Mutations in a minibinder against bacterial 3-dehydroquinate dehydratase

The target is bacterial 3-dehydroquinate dehydratase: MTKKNKIVHIVNGPNMNLLGEREPEIYGCETLERLNVRLSEYAAKHGATLTFFQSNHEGELVDYIQSLEASSRIIINPAAYAHTSLALPDALRGKRLKAVEVHISNIHARESYRQHSYLSSAVVGVIAGLGSYGYFLALEYLLKNYD

The starting binder, the first working design, is: GDKVMIIDKDGYRIRITLFENGMVFALVFPEENAKDGQEDRAPWSLSMYFKDARGDLPLILKLSLKTVEGINQ

Co-folded model of the target and the binder:
């Protein structure tokens, strides 16, 4: 009778609006808009609806996360704010969100990566490398473990 | 201790480590890089880790295998 809708929220941090334009040798040529369409099509095949939010402003990202229902599922690419924001992980914890952190680039190639992301303590998992494919892996993980 | 599973498929190595605390770490990288000791730093490496994920080992393995299939398409 009543069909339970699966919802996953996709949140992208600063400069992700430039995806497909900047440094295509690192981030590829696909725009964020086209990526979001592919993600929506994939989710629909699995009975899920996606929402999308991108902001260059830390406060807007915090407010958006706070607006979500408690225990919501989220895929977050915090971009540069992974390395500077205490507010984002606090917002994720405060809402008890089930979050997977995603990075398009292989952030491990340059640094002691596990200790430098402020979000890693507030998420259930982290996927890095292989461009936008990590979003699809994160989505499959969250949908397979959906209540 | 920690338990390690290694699978070689289609020119790539999947290395999955189950840590005592229940974390699972999966690394997919070109097999040729296995000799360097810096496999997680290769340009084409994919890493995944999940907390409290002992019960998710079959899913994480499935995702790792799908990653190798996706690279070859």
């Amino acid at each position: 009778m009543t069909k339970k809708n699966k919802i996953v929220h996709i949140v992208n941090g600063p400069n992700m609006n430039l995806l497909g334009e900047r440094e295509p040798e690192i981030y590829g040529c696909e725009t964020l808009e086209r990526l979001n369409v592919r993600l929506s099509e994939y989710a629909a095949k699995h009975g899920a609806t996606l929402t999308f939010f991108q902001s260059n402003h830390e406060g807007e990202l915090v407010d958006y996360i706070q607006s979500l229902e408690a225990s919501s599922r989220i895929i977050i690419n915090p971009a540069a704010y992974a390395h500077t924001s205490l507010a984002l992980p606090d917002a994720l914890r405060g809402k008890r969100l089930k979050a997977v952190e995603v990075h398009i680039s292989n952030i491990h190639a340059r640094e002691s990566y596990r200790q430098h992301s402020y979000l890693s303590s507030a998420v259930v998992g982290v996927i890095a490398g292989l461009g936008s494919y990590g979003y699809f892996l994160a989505l499959e993980y969250l949908l397979k473990n959906y209540d | 201790g920690d338990k390690v599973m290694i699978i070689d498929k289609d020119g790539y190595r999947i290395r999955i480590t189950l840590f005592e605390n229940g974390m699972v770490f999966a690394l997919v990288f070109p097999e040729e890089n296995a000799k360097d000791g810096q496999e997680d730093r290769a340009p084409w490496s994919l890493s995944m880790y999940f907390k409290d994920a002992r019960g998710d080992l079959p899913l994480i393995l499935k995702l790792s295998l799908k990653t190798v299939e996706g690279i070859n398409q």

Every structure and outcome here is a computed prediction rather than a measurement.

Q: How should the binder variant F50I+K66H rank against the working design?

A: Far below it in predicted binding. Binder F50, on the fourth strand, rests against target V100, G125, I127 and Y141, while binder K66, on the second helix, forms a salt bridge with target E140. The variant has no reliable pose. Losing either the ring or the charge could be responsible.

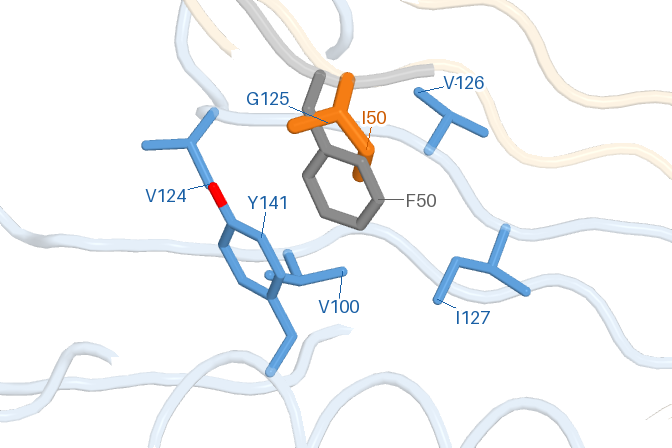
F50I near target V100, I127 and Y141, with the old side chain gray, the new one orange and target residues blue. In every panel, a dashed line is a polar contact in that particular model; the text follows the consensus of the predictions, so the two can differ.

Q: Does A42G+L63K impair binding?

A: Yes, predicted binding is severely impaired. Binder loop residue A42 hydrogen-bonds to target N106 through its backbone, and the binder's helical L63 lies against target L137, E140 and Y141. The variant cannot be placed with confidence, possibly because lysine brings a charge into a largely nonpolar contact.

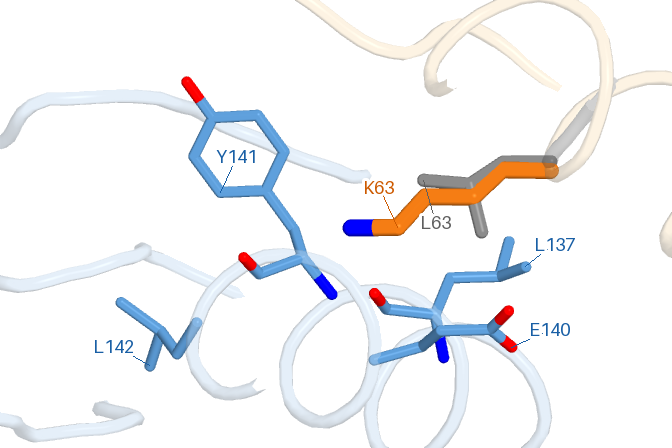
L63K laid onto the earlier design's pose, beside target L137, E140 and Y141.

Q: Is binding tighter, looser or the same with A42G+S47T?

A: About the same, as modelled. Binder G42 keeps the backbone bond to target N106. On the binder strand, T47 trades serine's hydrogen bond to target H108 for packing and still pairs with target A128. Tolerance of A42G here points to L63K as the likelier cause of the previous loss.

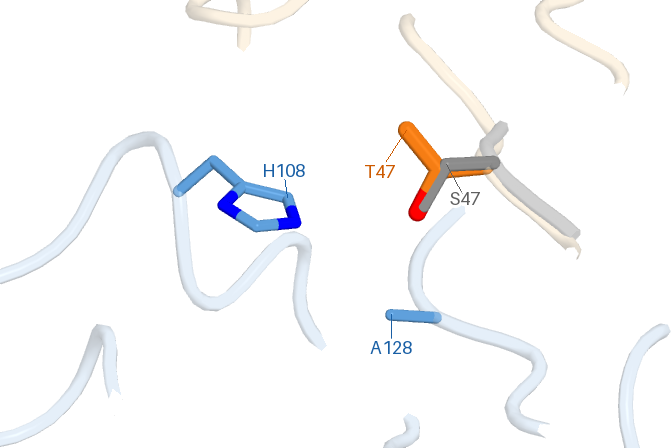
S47T beside target H108 and A128.

Q: Does L46I improve binding?

A: No, predicted binding is worse. Binder strand residue L46 touches target I127, L130 and L137, whereas isoleucine reaches only G129 and L130. Target L130 also exchanges its contact with binder I71 for one with T67. Branching closer to the backbone seems to fit this hydrophobic patch less well.

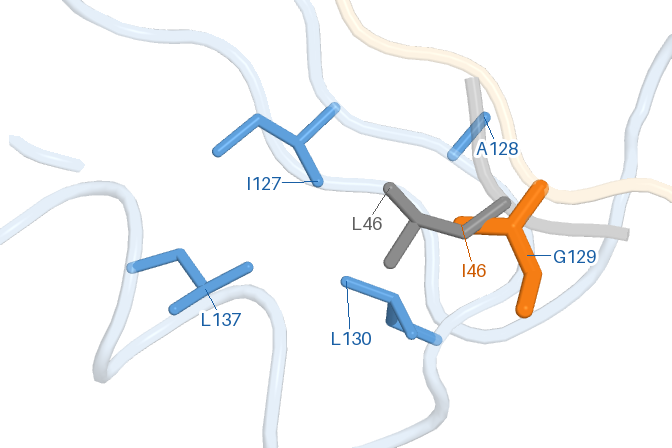
L46I among target I127, G129, L130 and L137.

Q: Is Y49L bad news for binding?

A: No, the prediction is neutral. Leucine gives up tyrosine's packing against target V126 but preserves the backbone hydrogen bond to it. In this design, strand pairing may matter more than the ring.

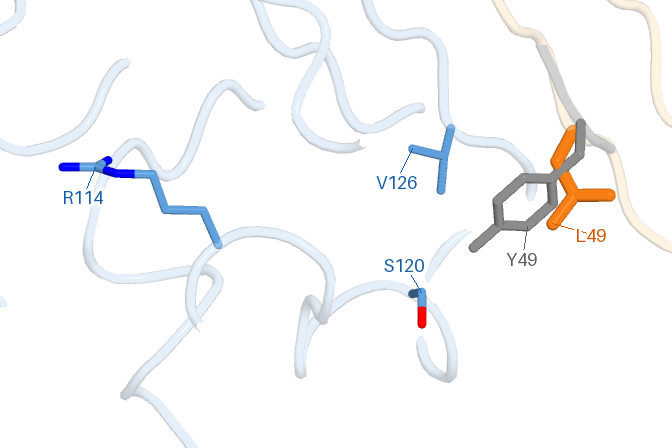
Y49L near target R114, S120 and V126.

Q: What is the likely effect of T67V?

A: Likely no real change in predicted binding. On the binder helix, T67 only grazes the target, while valine settles against target Y133 and L137. Binder S45 also gains a hydrogen bond to target N106. The added contacts bring no clear benefit, and the mutation is not kept.

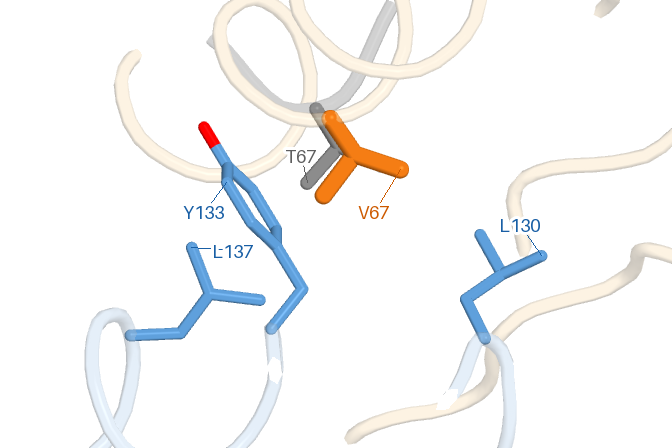
T67V beside target L130, Y133 and L137.

Q: Where does L46K rank against the working design?

A: Far below it in the predictions, with no dependable pose. Lysine puts a charge where leucine meets target I127, L130 and L137, and burying it among these nonpolar side chains is probably costly.

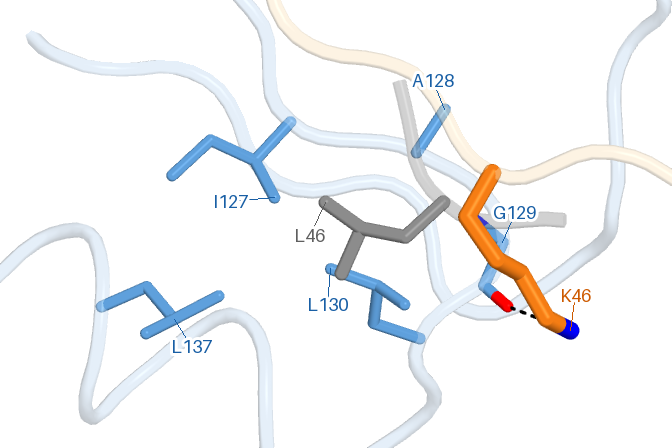
L46K among target I127, L130 and L137.

Q: Does D40H+P43H+D56W impair binding?

A: Yes, predicted binding falls sharply. With these loop mutations the binder docks differently. Its residue 40 switches its backbone bond from target N106 to N17, and H43 meets target S55, N56, H57 and E60, where proline only brushed N106. Binder W56 loses aspartate's hydrogen bond and packing with target Y141. The new contacts apparently cannot replace the original arrangement, though no single mutation can be blamed.

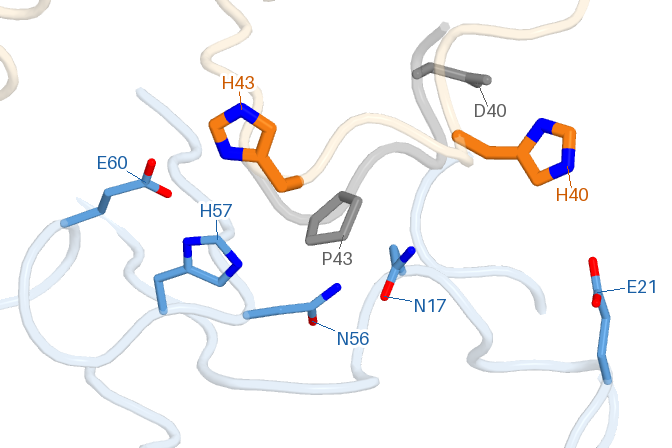
P43H and D40H near target N17, N56, H57 and E60, with the old binder laid onto the new pose.

Q: What is the verdict on W44N: tighter, looser or the same?

A: Tighter, by prediction, and this becomes the working design. Both side chains at this binder loop position merely skim target L130. Binder S45 gains a hydrogen bond to target N106, but that also happens with the neutral T67V, so the contacts do not explain the gain.

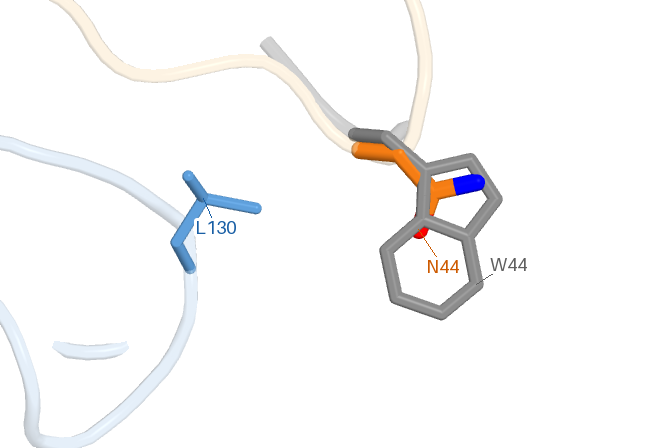
W44N beside target L130.

Q: Does Y49S+L63Y+T67M improve binding?

A: No, modelled binding is much worse, and no trustworthy pose emerges. Serine removes the binder's ring from target V126, while larger side chains replace binder L63 and T67, which face the target helix carrying Y133, L137 and Y141. Crowding is plausible, but the effects cannot be separated.

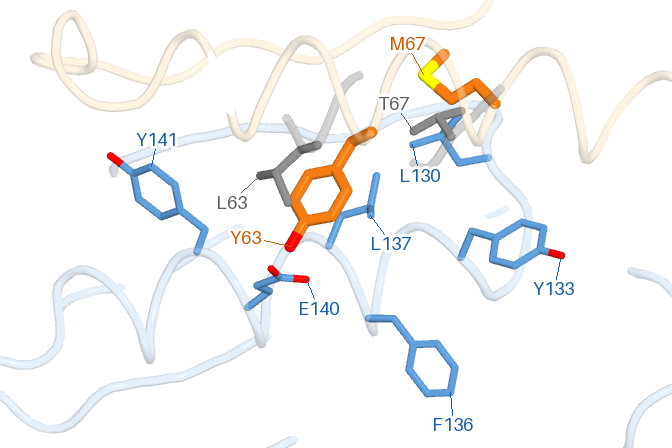
L63Y and T67M near target Y133, L137, E140 and Y141.

Q: Is M23D+I71L bad news for binding?

A: No, good news: predicted binding rises, and both mutations join W44N in the working design. Binder position 23, on the third strand, has no stable target contact before or after. The binder's helical L71 touches target L130, as isoleucine does. Binder Y49 and L63 even lose packing with target V126 and Y141, respectively, leaving the gain unexplained.

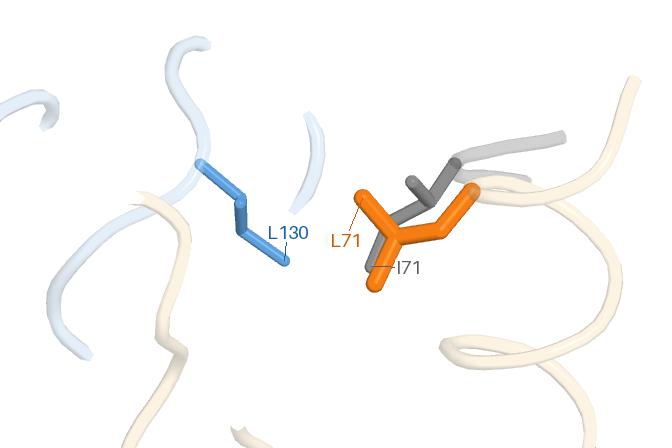
I71L beside target L130.

Q: What is the likely effect of D40V+S47T+Y49L?

A: A large loss in predicted binding. Binder V40 and T47 add packing against target H108, and all three positions keep their backbone bonds. Binder K51 loses a hydrogen bond to the backbone of target V123, which hardly accounts for so large a drop.

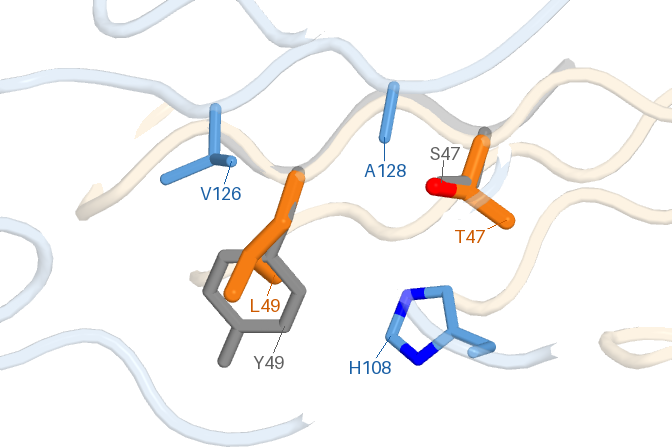
S47T and Y49L beside target H108, V126 and A128.

Q: How does D40V+R41F+S47T rank against the working design?

A: Level with it in predicted binding, so it is not kept. Binder V40 and T47 again touch target H108. In the binder loop, F41 gives up arginine's hydrogen bonds to target H108 and Q115 and lies against H108 and A109. This casts suspicion on Y49L in the previous variant, although it is neutral in the starting design and R41F might be compensating here.

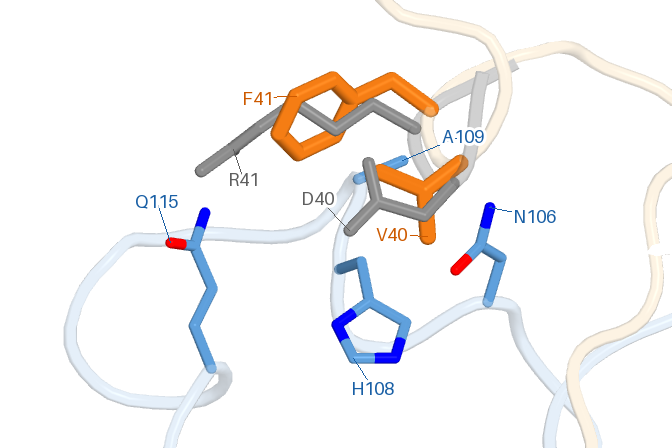
R41F and D40V near target N106, H108, A109 and Q115.

Q: Does M48V+Y49M impair binding?

A: Yes, computed binding is badly impaired, and the pose is uncertain. Binder M48 normally leans on target I127, while binder Y49 pairs with the backbone of target V126. Changing both neighbors may unsettle the strand, but neither is tested alone.

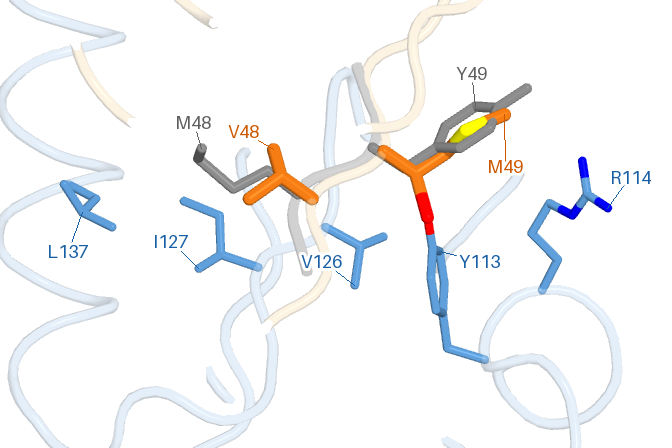
Y49M and M48V near target R114, V126 and I127.

Q: Does R41Y give tighter, looser or the same binding?

A: Much the same, as predicted, and the working design stays. Tyrosine spreads over target H108, A109 and R110, but arginine's hydrogen bonds disappear, as does the bond from binder D40 to target N106. Added packing may roughly offset the lost polar contacts.

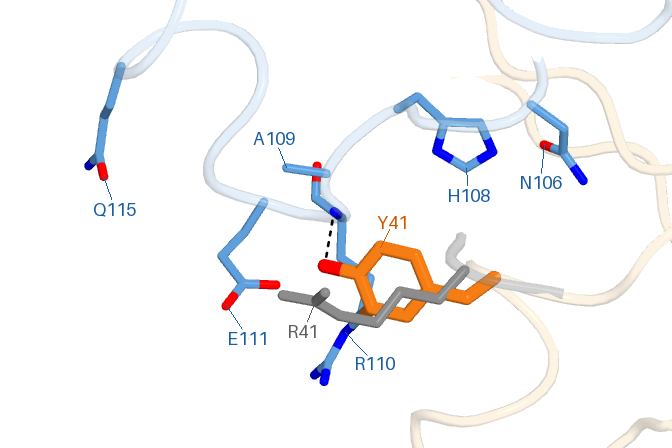
R41Y beside target H108, A109, R110 and Q115.

Q: Does D40Q+M48L+K66I improve binding?

A: No, it makes predicted binding worse. Binder Q40 gains a hydrogen bond and packing with target H108, and binder L48 still touches target I127. However, I66 cannot form lysine's salt bridge with target E140, and binder R41 and L46 lose packing with target H108 and L137, respectively. The missing salt bridge is one plausible cause.

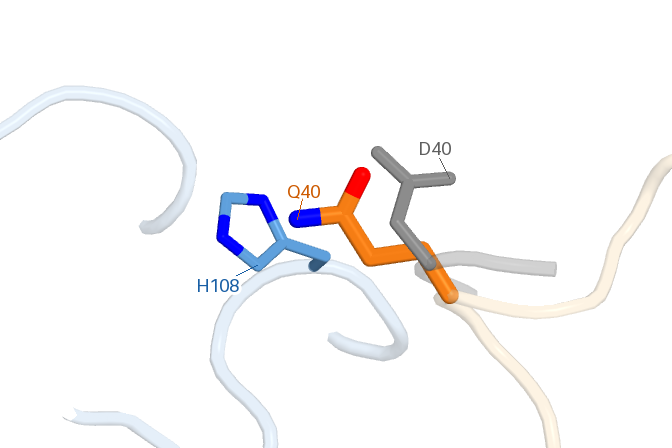
D40Q beside target H108.

Q: Is R41H+Y49W+G70Y bad news for binding?

A: No, predicted binding rises, and all three mutations are kept. Binder H41 retains packing with target H108 without arginine's hydrogen bonds. Binder W49 covers target G125 and V126 while preserving strand pairing, and the helical Y70 reaches target L130 and Y133, where glycine has no lasting contact. Binder K51 trades hydrogen bonds to target S120, S121 and V123 for packing against V124. Added aromatic surface may explain the gain, though each mutation's share is unknown.

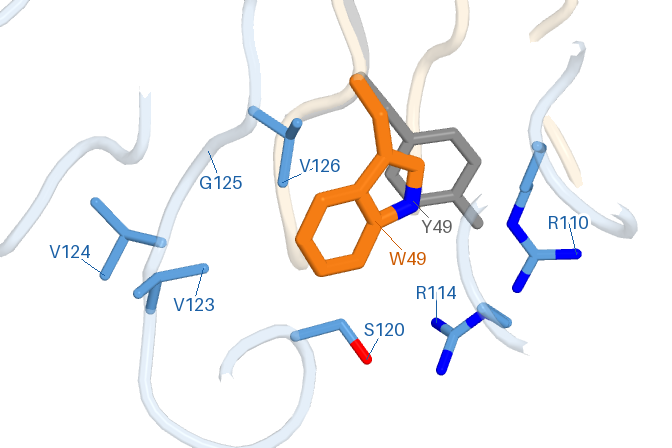
Y49W near target V124, G125 and V126.

The best design overall carries M23D+R41H+W44N+Y49W+G70Y+I71L. It ranks far above the start in predicted binding, and its interface is modelled with confidence.

Its sequence is: GDKVMIIDKDGYRIRITLFENGDVFALVFPEENAKDGQEDHAPNSLSMWFKDARGDLPLILKLSLKTVEYLNQ

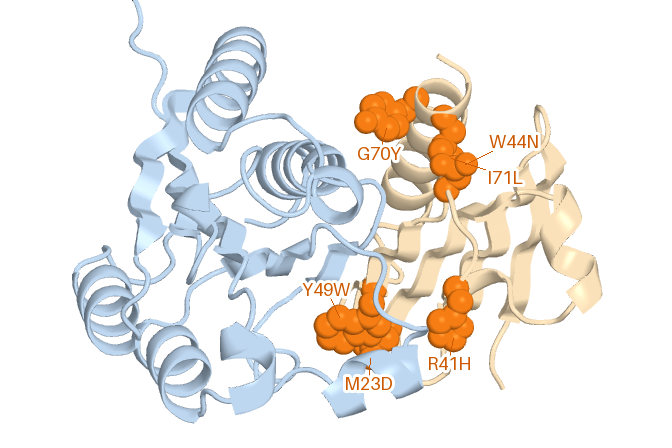
The final complex, with the target pale blue, the binder pale orange and side chains that differ from the start as orange spheres.

The predictions favor a binder whose backbone at positions 47, 49 and 51 pairs with target A128, V126 and V124. Around that pairing, they favor hydrophobic side chains: binder L46, M48 and F50 together cover target I127, L130, L137 and Y141. Position 46 gives the clearest evidence, since even isoleucine does worse than leucine.

On the binder helix, the favored design has leucines at 59, 63 and 71 for packing, and lysines at 62 and 66 opposite target E140. Binder D56 hydrogen-bonds to target Y141, and in the final model binder D23 forms a salt bridge with target R114. Aromatic W49 and Y70 are favored together with H41, although binder position 41 accepts several side chains that lie against target H108. Asparagine is preferred to tryptophan at binder position 44.

The predictions argue against lysine at binder position 46 and probably 63. More tentatively, because those mutations come in combinations, they also discourage shrinking F50, replacing M48 or D56, enlarging L63 and giving up the K66 salt bridge.